Researcher: Which surface of the target, a dsRNA-binding protein from Flavobacteriales, does this antibody Fv cover?

The target sequence, possibly a single domain: MTNPIVKLAETCQKIYRENIITRVVKKEGLDHCPTITVEIELPDGRVFKASAENQKAAKQKAAKKALEKLR

The starting binder: VH: QVQLVQSGAEVKKPGASVKLSCKASGFTPDDYSISWVRQAPGQGLEWMGEIVIGTGTTNYAQKFQGRVTITADTSTSTAYMELSSLRSEDTAVYYCARLEELRVKEDTGFLARVFASWGQGTLVTVSS VL: DIQMTQSPSSLSASVGDKVTITCHASQGKSLSLAWYQQKPGKAPKPLIYAASSLLSGVPSRFSGGGSGADYTLTISSLQPEDFATYYCQQNRIRSSTFGQGTKVEIK

Modeller: It covers a group of strands, an adjoining loop and the edge of a helix. All structures and outcomes here are computed, and none is measured. Numbering runs sequentially along each chain rather than by an antibody scheme. Binder residues are marked heavy-chain or light-chain, and unmarked ones are the target's. Each variant is compared with the parent sequence, the best design so far.

Researcher: Is heavy-chain R113P, in CDR-H3, a gain or a loss for binding?

Modeller: A predicted loss. The arginine forms salt bridges with E39 and E41 and rests against V47, whereas proline only grazes G45. Losing the charge probably hurts, and proline may also distort the loop.

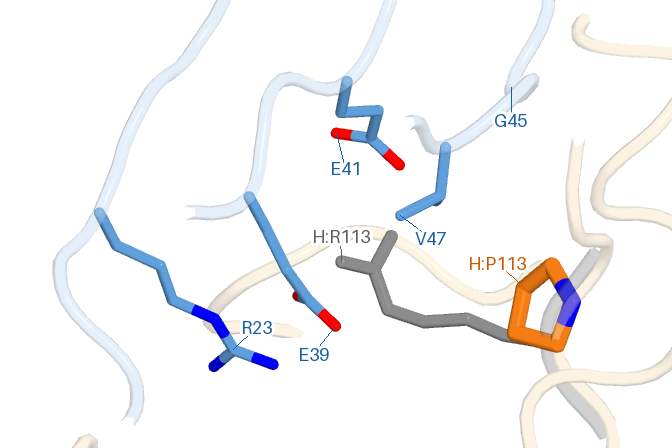
Heavy-chain R113P near R23, E39, E41, G45 and V47, with the old side chain gray, the new one orange and target residues blue. Here and below, any dashes link polar atoms that lie close in one sampled model; the text follows the consensus of the predictions, so the two can differ.

Researcher: Would light-chain S32D, in CDR-L1, strengthen the grip?

Modeller: No, the predicted grip weakens. Serine sits against G45 and makes a backbone hydrogen bond with D44. The variant cannot be placed reliably, so a poor fit of aspartate beside acidic D44 is only a guess.

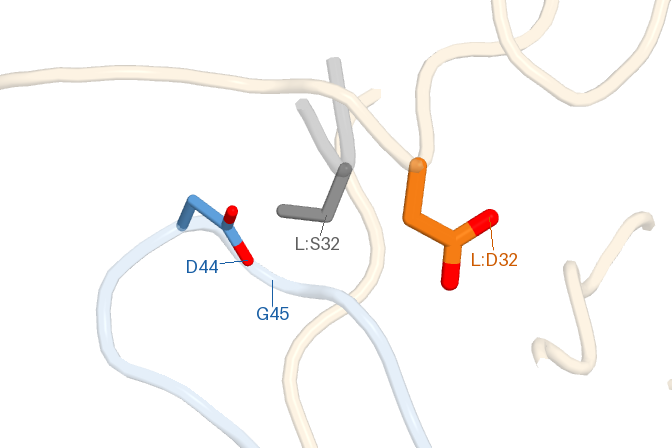
Light-chain S32D with target D44 and G45.

Researcher: Following heavy-chain G109N, in CDR-H3, how does the binder compare with the parent sequence?

Modeller: It is predicted to bind comparably. Glycine skims F48 and K69, and asparagine adds only glancing contact with V47 and E68. Salt bridges to K49 and K69 disappear elsewhere, at little apparent cost.

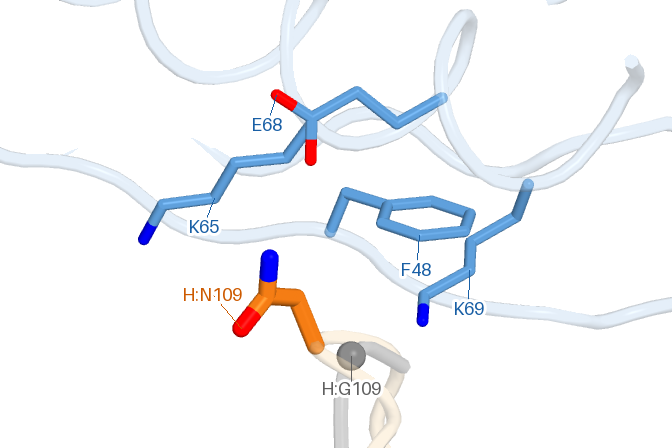
Heavy-chain G109N with target F48, K65, E68 and K69.

Researcher: Do heavy-chain T55V, in CDR-H2, and heavy-chain G109D together reduce affinity?

Modeller: No, predicted affinity increases, and both enter the parent sequence. Threonine lies against V24 and V25, and valine against V25 and K26, where a nonpolar side chain plausibly suits the surface. The aspartate sits near like-charged E68, which hardly explains a gain. Neither edit can be credited alone.

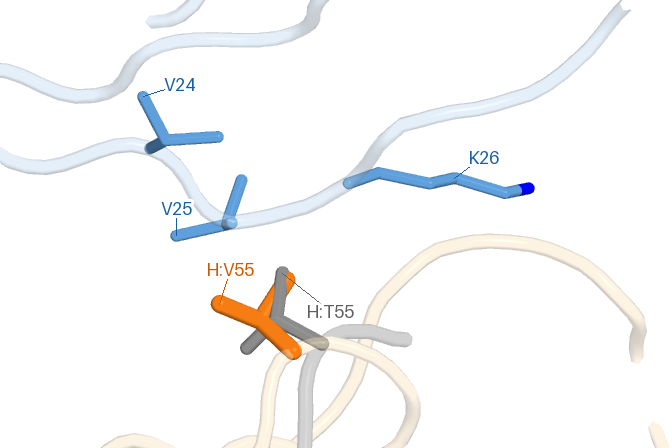
Heavy-chain T55V with target V24, V25 and K26.

Researcher: Is light-chain L31Y, in CDR-L1, a gain or a loss?

Modeller: A predicted gain, and it is carried forward. Like leucine, tyrosine makes a backbone hydrogen bond with D44 and leans on D44 and R46. The partners are unchanged, but a broad aromatic ring may cover them better.

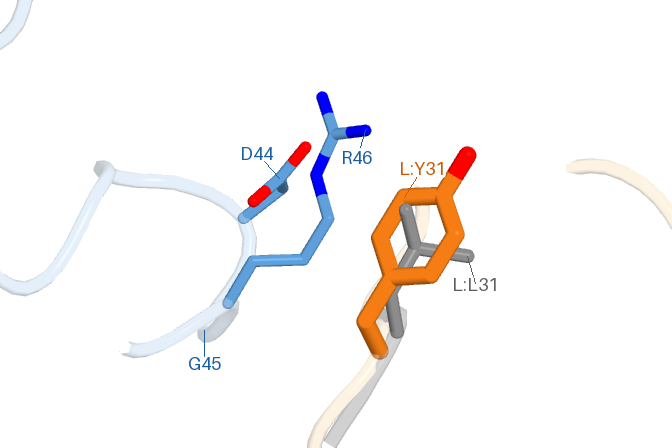
Light-chain L31Y with target D44, G45 and R46.

Researcher: Would neighbouring light-chain S30D strengthen the grip?

Modeller: No, modelled binding stays roughly where it is. Serine hardly reaches D44, while aspartate makes a backbone hydrogen bond with it. Light-chain K29 gains contacts with E18 and P43 as light-chain R92 loses hold of P43, so the changes may cancel.

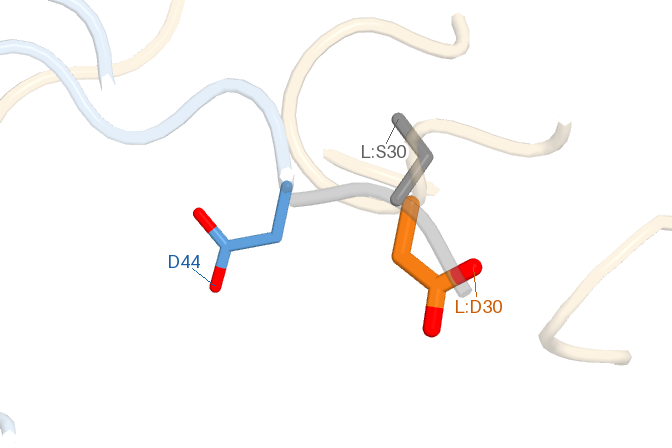
Light-chain S30D with target D44.

Researcher: Following heavy-chain L111Y, in CDR-H3, how does the binder compare?

Modeller: Predicted binding is comparable. Both residues make a backbone hydrogen bond with V47 and lie against K49. Tyrosine also leans on V47, without evident benefit.

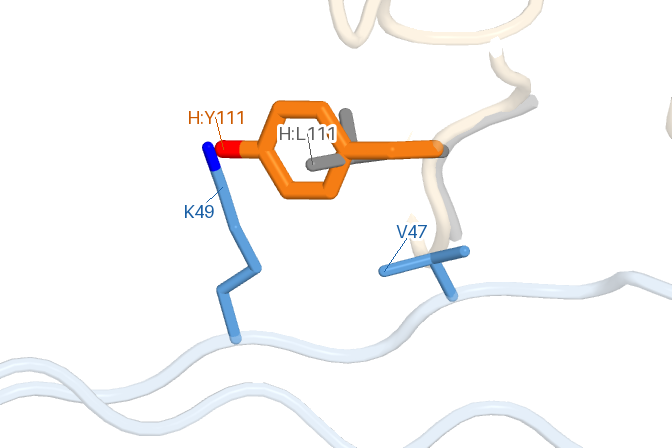
Heavy-chain L111Y with target V47 and K49.

Researcher: Does light-chain Y31R reduce affinity?

Modeller: Yes, predicted affinity decreases. Arginine keeps the backbone bond to D44 and the contact with D44 and R46, but it replaces the ring with a positive charge beside R46. Both changes could contribute.

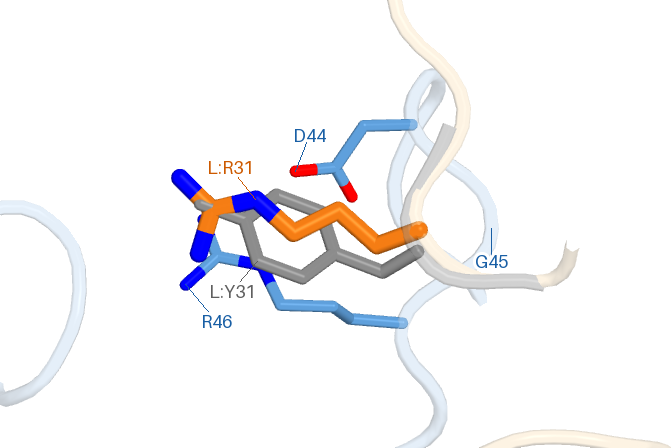
Light-chain Y31R with target D44, G45 and R46.

Researcher: Is light-chain K29S, in CDR-L1, a gain or a loss?

Modeller: A predicted gain, so it joins the parent sequence. Lysine only brushes D44, whereas serine nestles against it and hydrogen-bonds to the backbone of P43, D44 and G45. Light-chain S30 gains a backbone bond to D44, light-chain Y31 reaches G45, and light-chain R92 forms a salt bridge with E41. The short side chain seems to let the loops fit closely together.

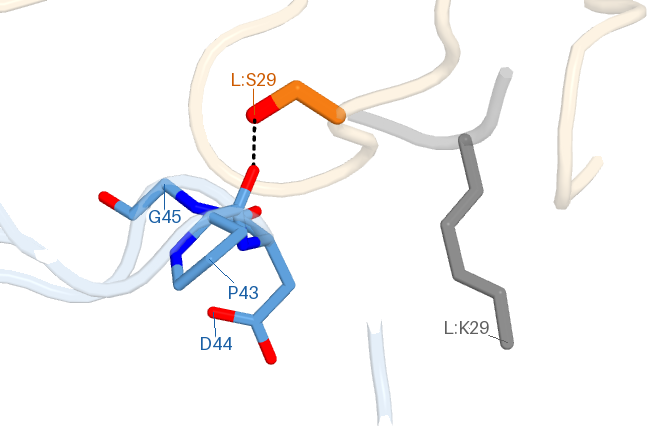
Light-chain K29S with target P43, D44 and G45, the old binder laid onto the new pose.

Researcher: Would heavy-chain L111Y strengthen the grip of this new parent sequence?

Modeller: No, the predicted grip is about the same. Tyrosine preserves leucine's backbone bond to V47 and its contact with K49. Heavy-chain E101 also settles against K49, to little effect.

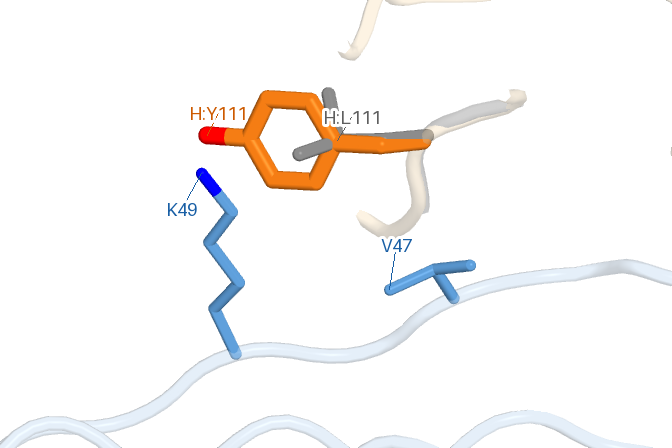
Heavy-chain L111Y with target V47 and K49.

Researcher: Following light-chain Y31I, how does the binder compare?

Modeller: It is predicted to bind far worse. Isoleucine keeps the backbone bond to D44 and touches G45 and R46, but no longer rests against D44. Light-chain S29 loses its hydrogen bonds to that loop, suggesting that the ring helps seat its neighbours.

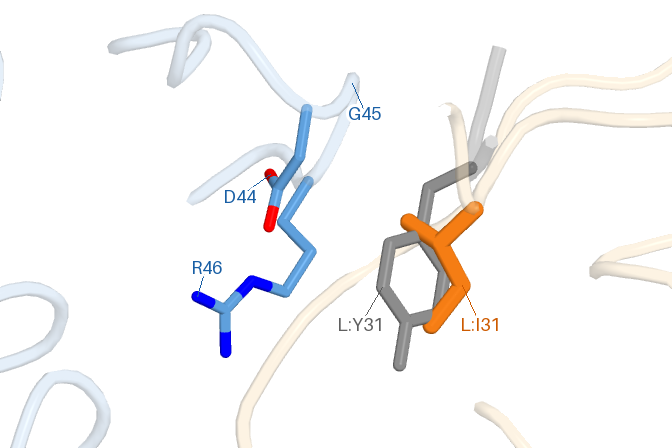
Light-chain Y31I with target D44, G45 and R46.

Researcher: Do heavy-chain L111Y and A112V, adjacent in CDR-H3, reduce affinity?

Modeller: No, computed affinity holds steady. Tyrosine again keeps the contacts with V47 and K49, and neither alanine nor valine touches the target consistently.

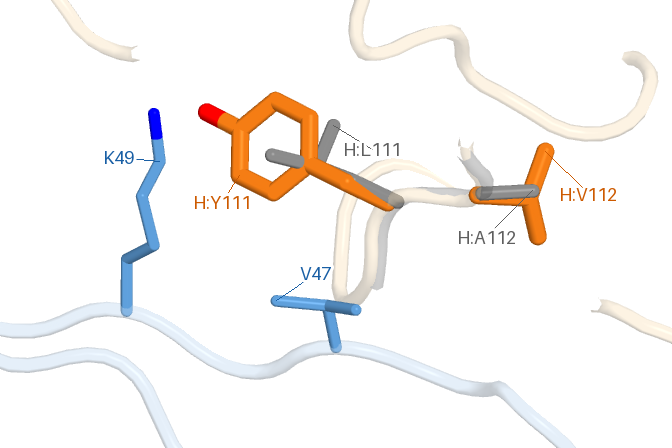
Heavy-chain L111Y and A112V with target V47 and K49.

Researcher: Is light-chain S29N a gain or a loss?

Modeller: A predicted loss. Asparagine still lies against D44 but lacks serine's hydrogen bonds to the loop backbone. Light-chain S30 and R92 also lose their bonds to D44 and P43, respectively. Polarity alone seems insufficient without serine's compact shape.

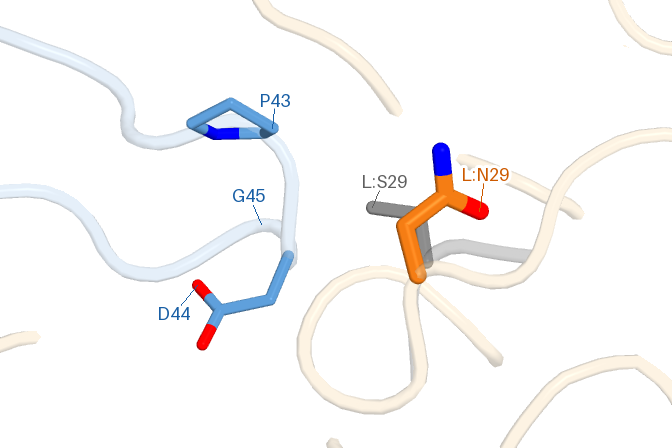
Light-chain S29N with target P43, D44 and G45.

Researcher: Would heavy-chain E50S, in CDR-H2, strengthen the grip?

Modeller: No, predicted binding stays about level. Glutamate's salt bridge with R23 goes, and serine makes no lasting contact. Light-chain R92 also loses its bridge with E41. These charge pairs may add little, as often happens when water competes for them.

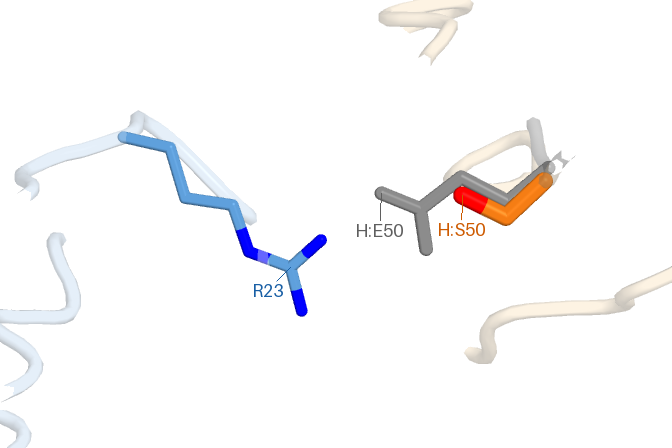
Heavy-chain E50S with target R23.

Researcher: Following heavy-chain L99Q, in CDR-H3, together with light-chain Y31K, how does the binder compare?

Modeller: It is predicted to bind far worse. Leucine and glutamine both merely graze R23. Lysine keeps the backbone bond to D44 but loses tyrosine's contact with G45 and puts a positive charge by R46, while light-chain S29 loses its bonds to P43 and D44. That echoes the other tyrosine replacements, though neither edit is isolated here.

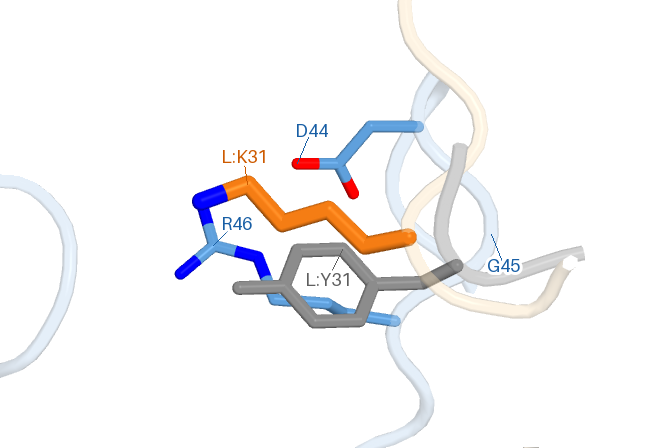
Light-chain Y31K with target D44, G45 and R46.

Researcher: Do heavy-chain E50Q and light-chain R92K, the latter in CDR-L3, reduce affinity?

Modeller: No, affinity is expected to stay steady. Glutamine gives up the salt bridge with R23. Lysine loses arginine's bridge with E41 and some contact with P43, but still touches E41 and hydrogen-bonds to the P43 backbone. Light-chain I93 gains a backbone hydrogen bond to R23, which may compensate.

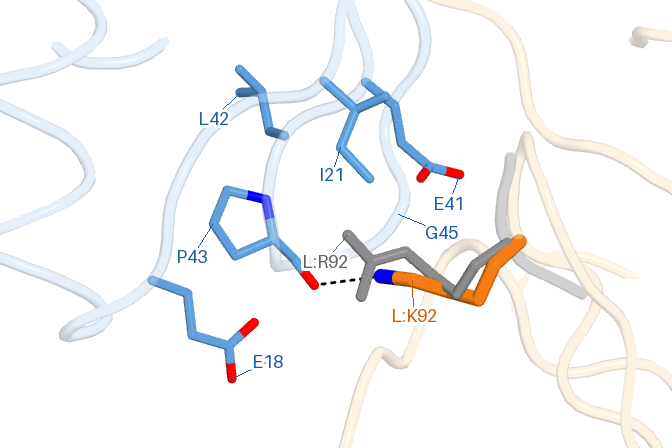
Light-chain R92K with target E18, I21, E41, L42, P43 and G45.

Researcher: Is heavy-chain V52L, in CDR-H2, a gain or a loss?

Modeller: A wash, by the prediction. Valine rests on V25, and the longer leucine reaches R23 as well. Either seems adequate for this hydrophobic spot.

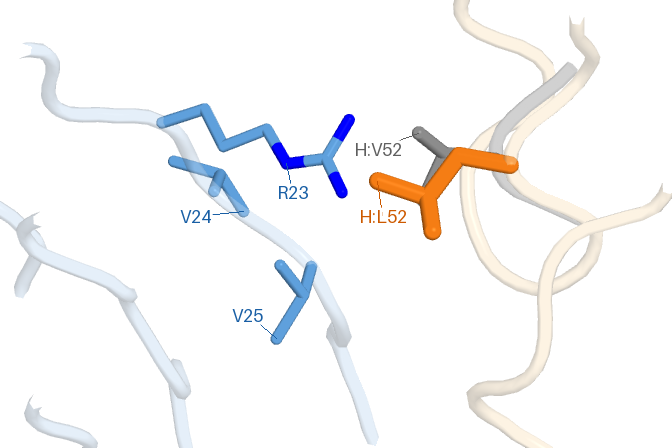
Heavy-chain V52L with target R23, V24 and V25.

Researcher: Would light-chain Y31N strengthen the grip?

Modeller: No, the modelled grip weakens. Asparagine keeps the backbone bond to D44 and touches G45 and R46, but no longer leans on D44. Light-chain S29 loses its bond to P43, and light-chain S30 its bond to D44. Again the ring appears to support the surrounding fit.

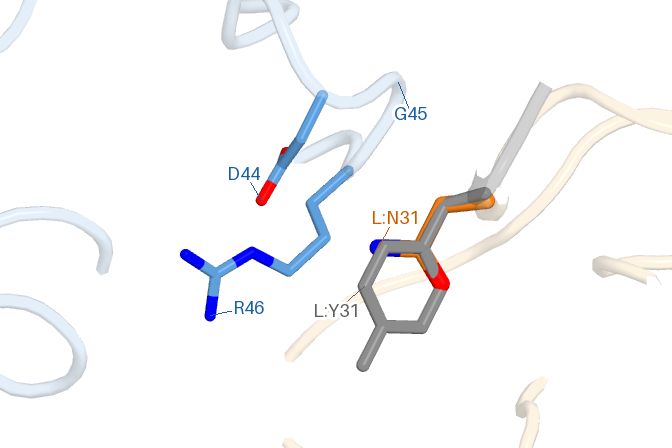
Light-chain Y31N with target D44, G45 and R46.

Researcher: Which design comes out best overall?

Modeller: The one carrying heavy-chain T55V and G109D with light-chain L31Y and K29S. It is predicted to bind far better than the start, with a confidently modelled interface.

Its sequence is: VH: QVQLVQSGAEVKKPGASVKLSCKASGFTPDDYSISWVRQAPGQGLEWMGEIVIGVGTTNYAQKFQGRVTITADTSTSTAYMELSSLRSEDTAVYYCARLEELRVKEDTDFLARVFASWGQGTLVTVSS VL: DIQMTQSPSSLSASVGDKVTITCHASQGSSYSLAWYQQKPGKAPKPLIYAASSLLSGVPSRFSGGGSGADYTLTISSLQPEDFATYYCQQNRIRSSTFGQGTKVEIK

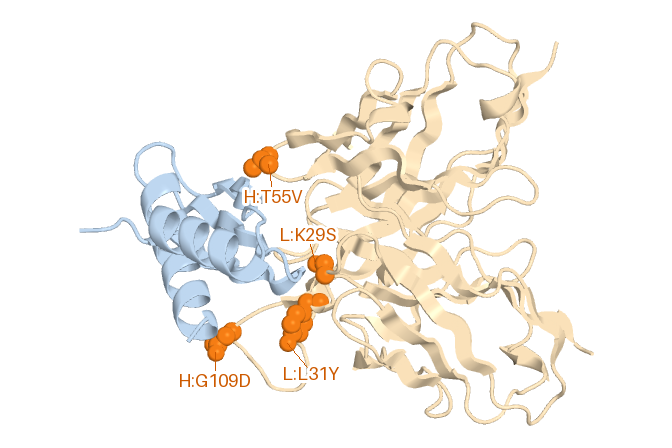
The whole final complex, with the target pale blue, the binder pale orange and side chains that differ from the start as orange spheres.

Researcher: What does this target want from a binder?

Modeller: The predictions favor a close fit of CDR-L1 to the loop at P43 and D44 and on through G45 and R46. Light-chain position 29 does best with serine, whose small hydroxyl side chain can bond to the backbone. Light-chain position 31 does best with tyrosine, lying across D44, G45 and R46.

Along the strands, the favored design keeps heavy-chain F110 against R46 and F48, and light-chain I93 against I21, R23 and E41, though neither is varied. Heavy-chain position 111 bonds to V47 through its backbone and accepts leucine or tyrosine. Heavy-chain position 52 takes valine or leucine over V25, beside valine at heavy-chain position 55, whose predicted benefit is shared with heavy-chain D109. The salt bridges from heavy-chain E50 and light-chain R92 appear dispensable.

The predictions advise against aliphatic, positively charged or small polar replacements for light-chain Y31, lysine or asparagine in place of light-chain S29, aspartate in place of light-chain S32, and proline in place of heavy-chain R113.